# Substitutions in a minibinder against a germin-like protein

The target was germin-like protein subfamily 1 member 16, from vascular plants.

Target sequence: MVPCGANLPQTHPRASEMLTLISGGSLQFGFVDTQGQAFIDILHPGDVTIVPRGKLHFELNVGNEEANYISALNSQNPGVVTSSVSILTLPLRSVATAFNITQQAVKKLDSTIYASATGLKKTSKSGCVPGRDITVDF

Starting binder, 65 residues: MSAATIAAIKEAQIVILNEVDKLQDKHDPDKPYHSKISKDFEYEIEEGGEKKKLKISFDGEIYLN

Folding the sequences together gives this model.
Amino acid sequence: MVPCGANLPQTHPRASEMLTLISGGSLQFGFVDTQGQAFIDILHPGDVTIVPRGKLHFELNVGNEEANYISALNSQNPGVVTSSVSILTLPLRSVATAFNITQQAVKKLDSTIYASATGLKKTSKSGCVPGRDITVDF
Amino acid sequence: MSAATIAAIKEAQIVILNEVDKLQDKHDPDKPYHSKISKDFEYEIEEGGEKKKLKISFDGEIYLN
Repeated sequence: MVPCGANLPQTHPRASEMLTLISGGSLQFGFVDTQGQAFIDILHPGDVTIVPRGKLHFELNVGNEEANYISALNSQNPGVVTSSVSILTLPLRSVATAFNITQQAVKKLDSTIYASATGLKKTSKSGCVPGRDITVDF
Repeated sequence: MSAATIAAIKEAQIVILNEVDKLQDKHDPDKPYHSKISKDFEYEIEEGGEKKKLKISFDGEIYLN
């Protein structure tokens, strides 16, 4: 994964995932539990993380170097649900209600997202600067 | 890193993930679970025509809820 490369928020419905960071990078990784609690951390080489089956998770390389990691999924058919894409395929009124925003704002958001958000190598609008924001910051 | 070493690491990861699935299947949702998992593995691999003993150690955290 190149600096500022990403795997956007997603689930694997039929598998758990383990990731081991081997070299390079400061890899921001996180998942959300069933109560909506986010567990966000910055991985360094030698660190591991586990995403239990079906949990929403994401990855962003916030470091200056290419991140090399080894990941496994314990199914040959894990599935992938890209959460941003899936939410925005729902009826416009329902999405607008869910976020408490206008339908026009939903349409604007939908026009800007990627159709598939795994393995992104160019994030021209993210504001990500390699090695600048290496902490969990909101 | 060699293909044999990568394969060994993935095999170890899968063993750990299968144990995580068993814990998740038995988890009481009223009792949040957070623990560290540490496991050691030893594999015999072949690199450059030589047999080598590869030791893999994982130390990680798990959240079940």

The site centred on target strands bearing the nonpolar residues M18, I22, V48, I50, I70 and A72. Loops supplied polar partners, including S16, R53 and N74. The binder met this surface mainly through its first helix, its second strand and its two ends. All structures, and the effect of every substitution, were computed rather than measured.

## Trial 1: D40S

The predicted result for D40S was binding on a par with the starting design. Neither aspartate nor serine made lasting contact with the target from this position in the binder's first strand.

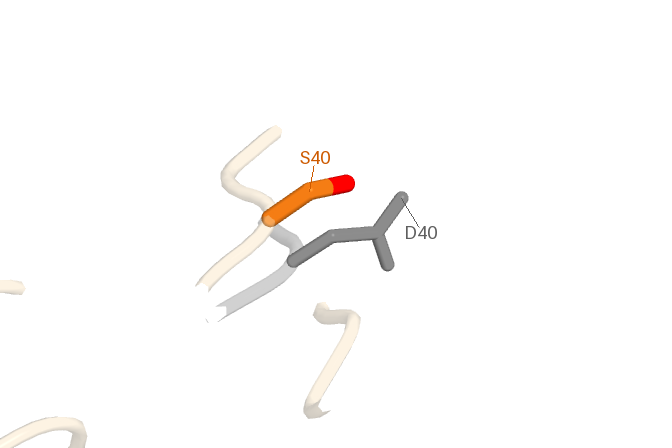
D40S, with the old side chain gray and the new one orange; target residues, blue in other close-ups, are too distant to appear. Here and below, any dashes link polar atoms that lie close in one sampled model; the text goes by what most predictions agree on, which may be fewer bonds.

## Trial 2: E61A

The E61A variant looked like neither a better nor a worse binder in the prediction. This second-strand residue had no steady target partner before or after, so its carboxylate appeared dispensable.

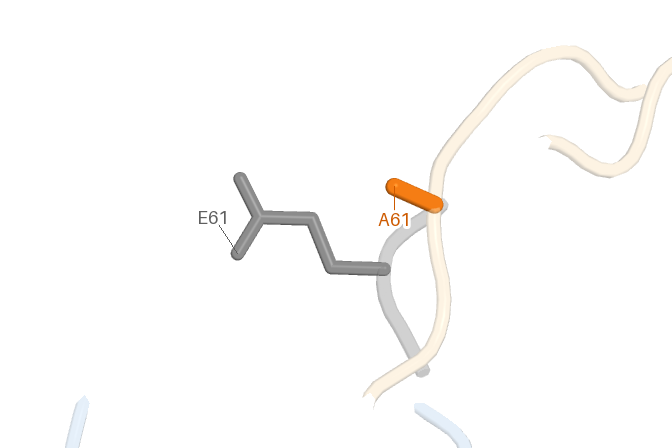
E61A, with no target residue near enough to draw.

## Trial 3: D59S

With D59S, predicted affinity was neither raised nor lowered. This substitution also removed a second-strand charge, and neither side chain engaged the target consistently. The starting design remained the best so far.

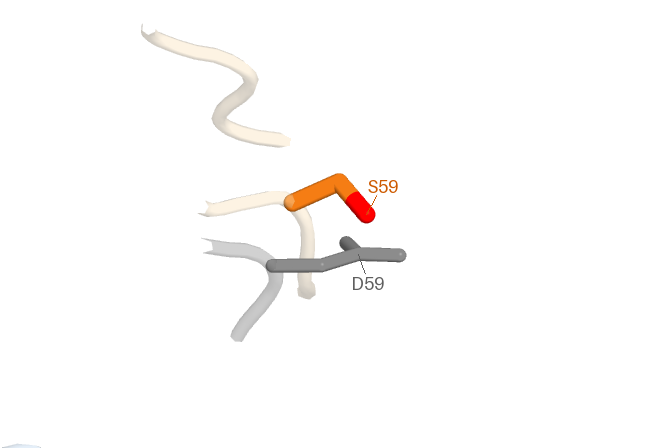
D59S, with no target residue in range.

## Trial 4: M1I

For M1I, the result was a loss of predicted binding, and methionine stayed. Both side chains rested against target I22 from the binder's N-terminal loop. Isoleucine branches close to the backbone and may have fitted less easily, but the contacts did not explain the loss.

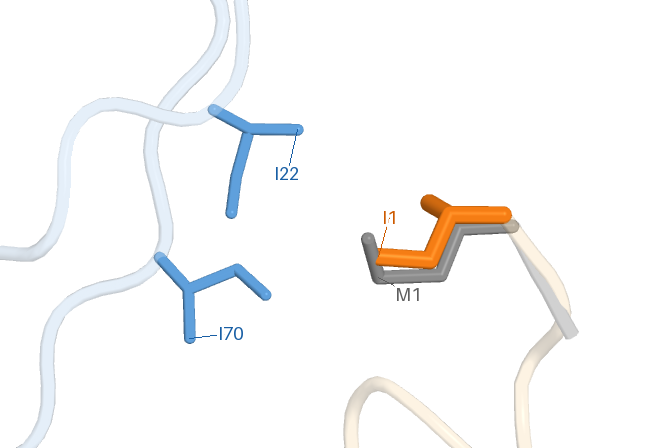
M1I beside target I22 and I70.

## Trial 5: Q13R/Y63L/N65Y

The Q13R/Y63L/N65Y variant looked like a far worse binder in the prediction and was dropped. From the helix, binder Q13 had nestled against target M18, I70, S71 and A72, hydrogen bonding to T20 and the backbone of I70 and A72. Binder Y63 had touched target F39, while binder N65 had hydrogen bonded to target T34 and Q35.

The variant could not be placed reliably on the target. A long, charged arginine may have suited the largely nonpolar surroundings of position 13 poorly, but no substitution was isolated.

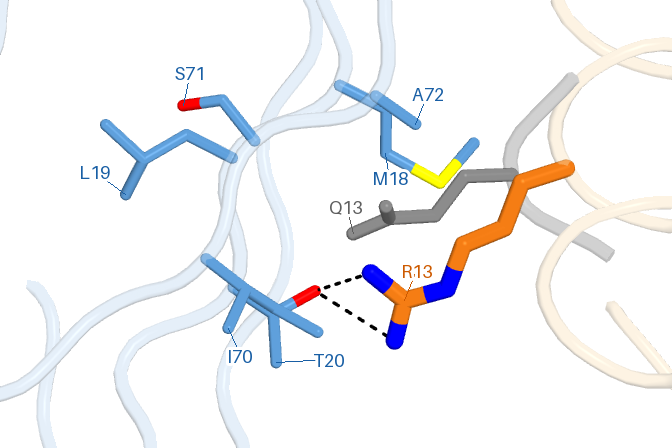
Q13R among target M18, T20, I70 and A72.

## Trial 6: L17R/V20T/N65E

With L17R/V20T/N65E, predicted affinity was sharply lowered, and the variant was discarded. Binder L17 had lain against target S16, E17, M18, L73 and N74, binder V20 against target I50, and binder N65 against target D33 and Q35.

No dependable bound arrangement emerged. Making two nonpolar helix contacts polar could have been costly, as could bringing glutamate near target D33.

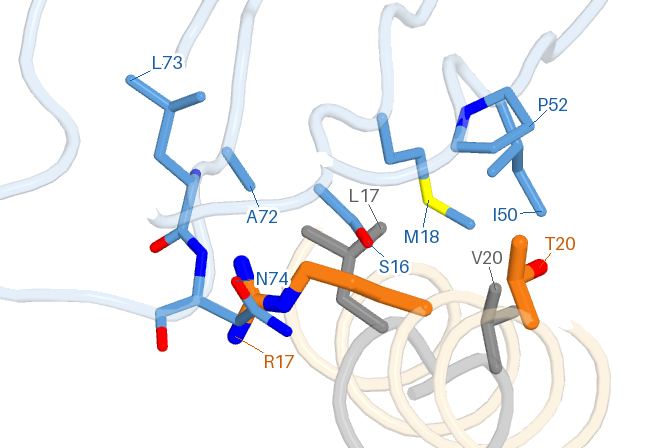
L17R and V20T near target S16, M18, I50, L73 and N74.

## Trial 7: I6H

For I6H, modelled binding matched the best design so far, and isoleucine stayed. Histidine preserved this helix position's contact with target I70, suggesting that a ring could supply comparable packing.

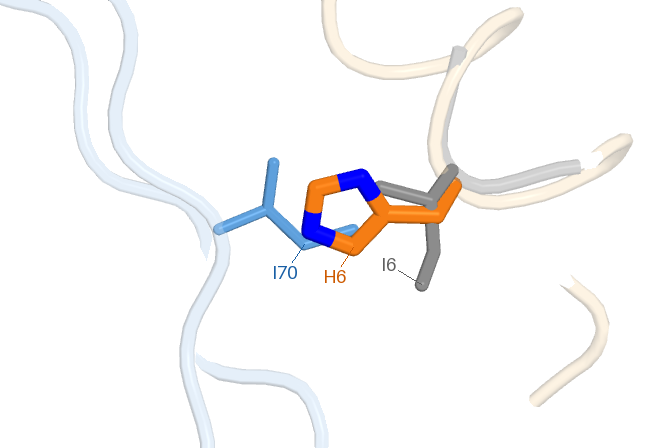
I6H beside target I70.

## Trial 8: K39R

The K39R variant looked like a better binder in the prediction and became the best design so far. Arginine kept the positive charge on the binder's first strand, but neither residue held a steady contact with the target. The contacts left this gain unexplained.

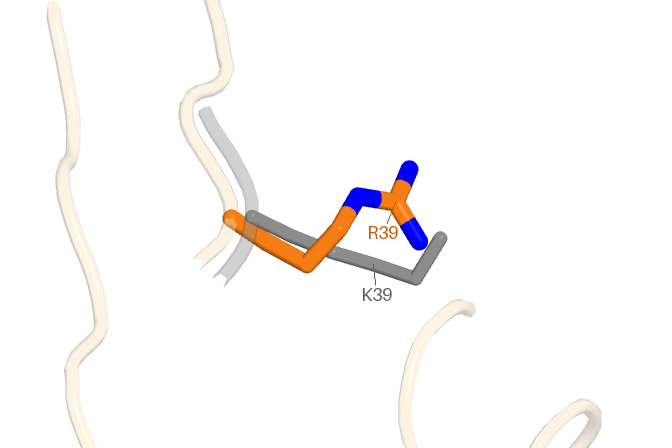
K39R, with no target residue close enough to show.

## Trial 9: M1L

With M1L, predicted affinity was level with that of the K39R design, in which binder M1 reached both I22 and I70 of the target. Leucine touched only I22, and a backbone hydrogen bond between binder N65 and target T34 also disappeared. These losses apparently cost little, but methionine was retained.

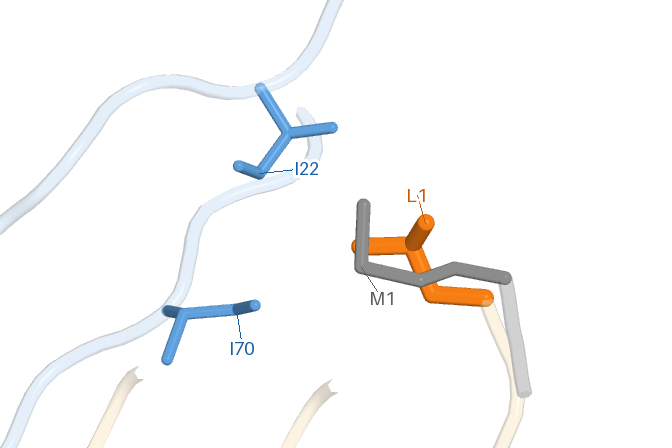
M1L near target I22 and I70.

## Trial 10: Q13M

For Q13M, the computed result was parity in binding with the best design so far. Methionine gave up glutamine's hydrogen bonds to target T20, I70 and A72, kept its packing partners, and added packing against target L19 and T20. Broader nonpolar contact plausibly offset the lost bonds. The substitution was not adopted here.

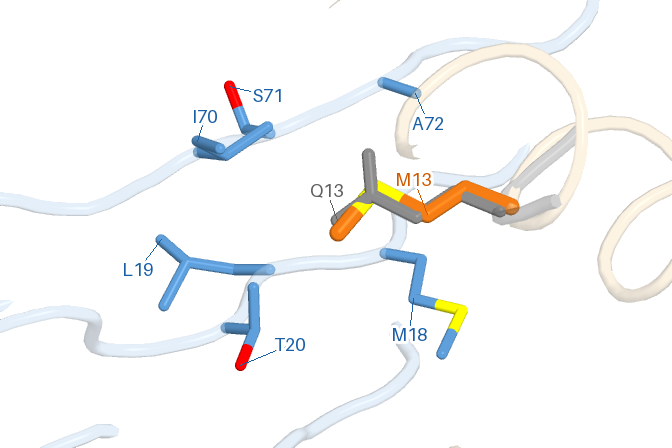
Q13M among target M18, L19, T20, I70, S71 and A72.

## Trial 11: I62L

The I62L variant was predicted to be a better binder and was carried forward with K39R. On the binder's second strand, isoleucine had only grazed target I50, whereas leucine settled against it. The two side chains are isomers, so moving the branch outward probably improved the fit without adding bulk. The gain came despite loss of the hydrogen bond from the binder's N65 backbone to target T34.

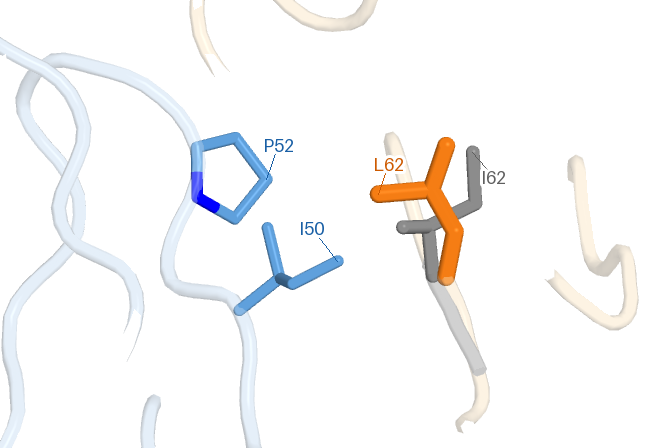
I62L beside target I50 and P52.

## Trial 12: Q13M

With Q13M on the K39R/I62L background, expected affinity was neither raised nor lowered. Methionine again traded hydrogen bonds for packing against target L19 and T20, and the best design so far was unchanged.

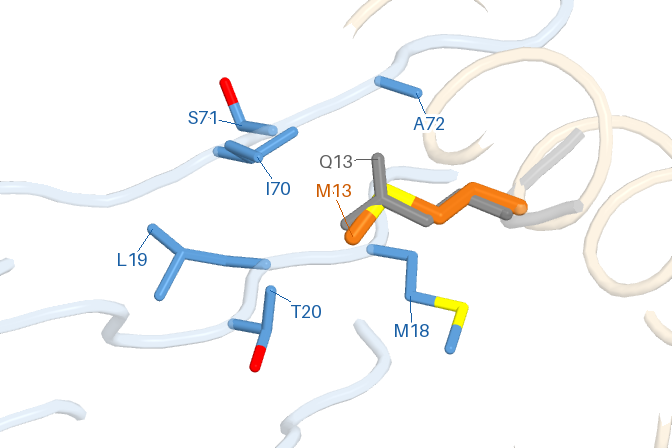
Q13M with target M18, L19, T20 and I70 nearby.

## Trial 13: E61D

For E61D, predicted binding was about the same, and glutamate stayed. The shorter aspartate lost a glancing contact with target I50, while the binder's N65 backbone gained a hydrogen bond to target K55, with no evident net benefit.

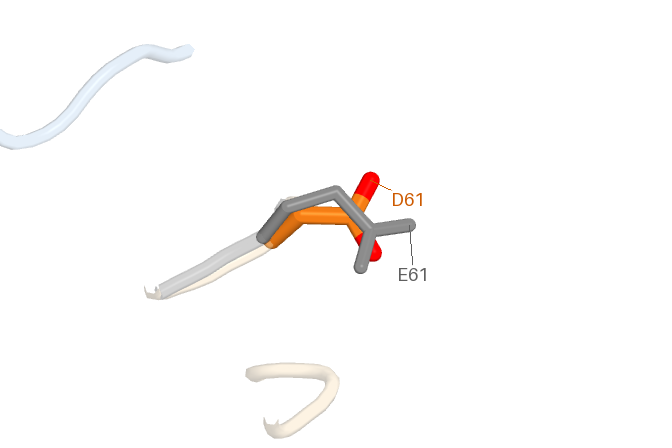
E61D, with no target residue within drawing distance.

## Trial 14: T5V/Q13E/I16P

The T5V/Q13E/I16P variant looked like a much poorer binder in the prediction and was set aside. Binder T5 had lacked a steady partner, but Q13 had hydrogen bonded to the target strands and I16 had leaned on target M18.

The variant's position on the target was uncertain. Proline lacks the amide hydrogen that helps hold a helix together, and glutamate cannot donate side-chain hydrogen bonds as glutamine does. Either might have contributed, although their effects were not separated.

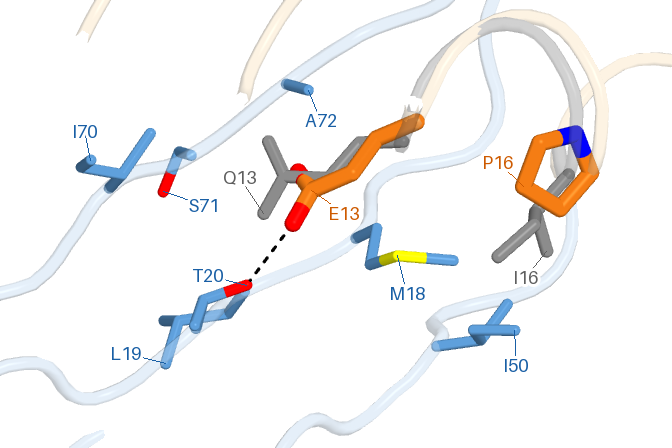
Q13E and I16P near target M18, T20, I50, I70 and A72.

## Trial 15: V20L/Q24F/F58H

With V20L/Q24F/F58H, predicted affinity fell steeply, and none was kept. Binder V20 had contacted target I50, and binder Q24 had lain against target P52 and R53, hydrogen bonding to the R53 backbone. Binder F58 had covered target M18, T20 and V48.

No trustworthy complex was obtained. Crowding by leucine, phenylalanine's inability to replace the hydrogen bond, and histidine's greater polarity were all possible causes.

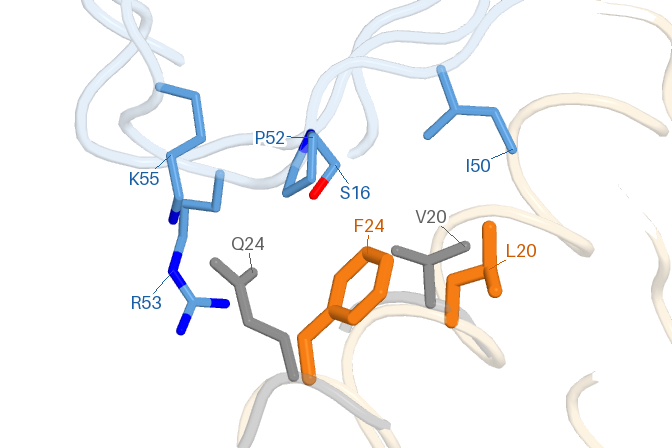
Q24F and V20L near target I50, P52 and R53.

## Trial 16: D59L

For D59L, the result was parity in modelled binding, and leucine was not kept. Like aspartate, it merely brushed target V48, so the added hydrophobicity found little use. Elsewhere, binder N65 gained hydrogen bonds to target D33 and T34, while binder Q13 lost packing against target I70 and S71.

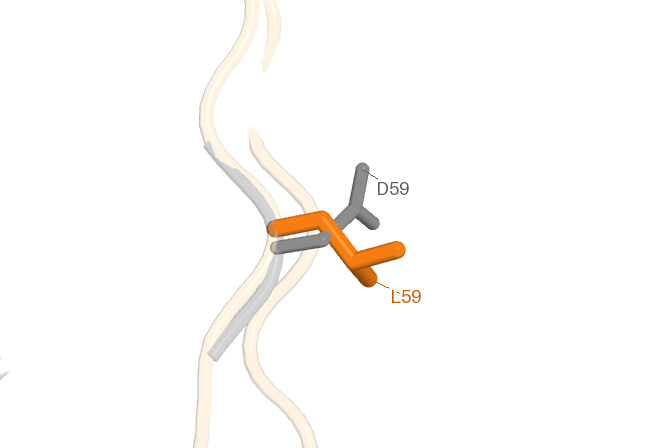
D59L, with no target residue near enough to appear.

## Trial 17: Q13M/D59S/G60A

The Q13M/D59S/G60A variant looked like a better binder in the prediction, and all three substitutions joined K39R/I62L. Binder M13 again exchanged hydrogen bonds for wider packing, and position 59 still only skimmed target V48. Binder G60 had scarcely reached that valine, but alanine's methyl group met both V48 and I50 of the target. The binder's N65 backbone also gained a hydrogen bond to target K55.

Q13M and D59S had each been neutral alone, which made the filling of a small nonpolar gap by alanine a plausible explanation. G60A was never tried alone, however, so the gain belonged to the combination.

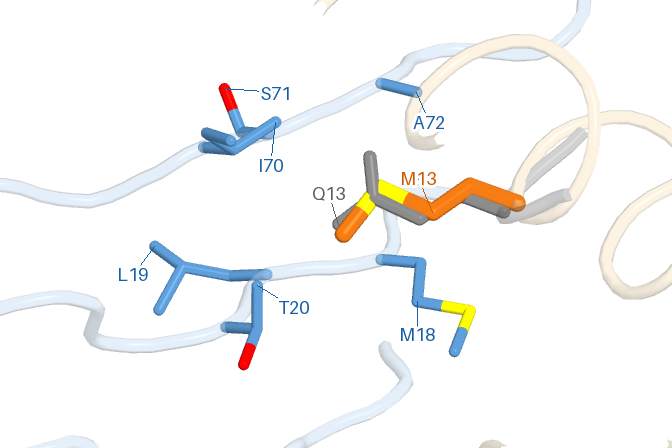
Q13M against target M18, L19, T20, I70, S71 and A72.

## Trial 18: L17R

With L17R, predicted affinity was greatly lowered, and leucine stayed. It had fitted against target S16, E17, M18, L73 and N74, with its backbone hydrogen bonded to N74. The arginine variant had no reliable placement. Here a single substitution sufficed for a large loss, probably because this closely surrounded position could not accommodate arginine's length and charge.

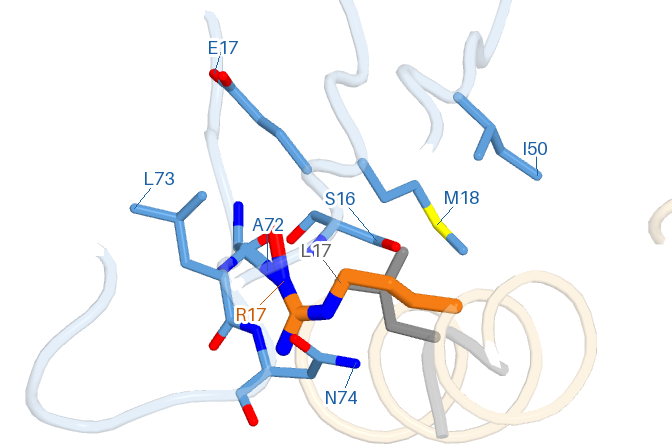
L17R among target S16, E17, M18, L73 and N74.

## Trial 19: S38T

For S38T, computed binding was on a par with the best design so far, and serine stayed. Neither residue engaged the target steadily from the binder's first strand, leaving the extra methyl group with no apparent interface role.

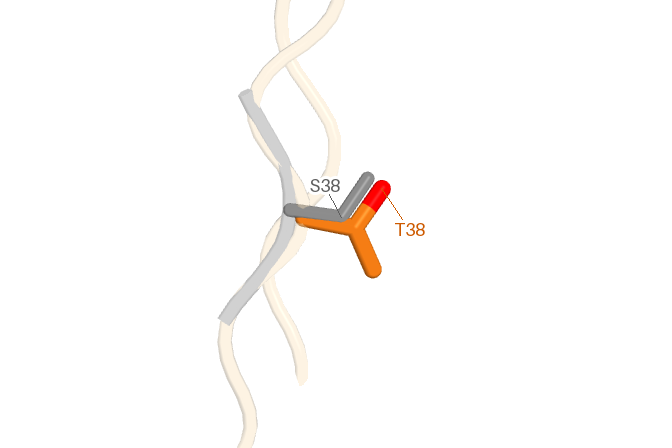
S38T, with no target residue close enough to draw.

## The design carrying Q13M/K39R/D59S/G60A/I62L

The best design overall came from trial 17 and was predicted to bind far better than the start, with a confidently modelled interface.

Final sequence: MSAATIAAIKEAMIVILNEVDKLQDKHDPDKPYHSKISRDFEYEIEEGGEKKKLKISFSAELYLN

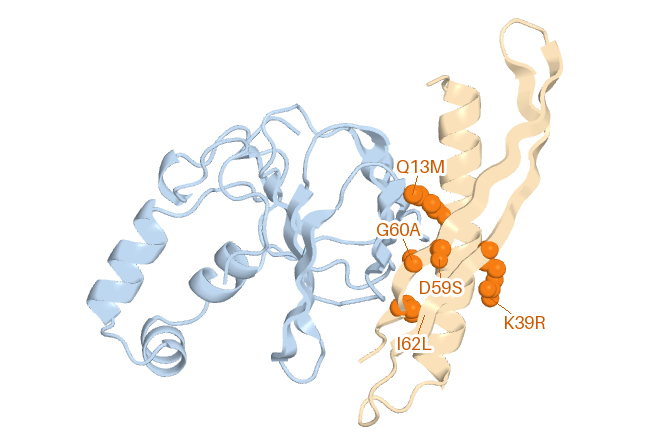
The final complex, with the target pale blue, the binder pale orange and the substituted side chains as orange spheres.

## What this target wants from a binder

The predictions favored a helix presenting nonpolar side chains to the target strands: binder I6 and I9 against target I70, I16 and L17 against target M18, and V20 against target I50. Binder position 6 also tolerated histidine, and position 13 accepted either glutamine or methionine, both uncharged and flexible. At the polar edge, binder N18 and D21 hydrogen bonded to target N74, and binder D21 and D25 formed salt bridges with target R53, although these positions were never varied.

On the binder's second strand, the favored design covered target V48 and I50 with aromatic F58, small A60 and the leucine introduced at 62, while binder Y63 met target F31 and F39. Arginine was preferred at binder position 39 for no visible reason, and single substitutions at 38, 40, 59 and 61 made little difference.

The predictions argued most clearly against arginine at binder position 17, and less strongly against isoleucine at 1. Charge at 13, proline within the helix and changes to V20, Q24 or F58 also warranted caution, though that evidence came only from combined substitutions.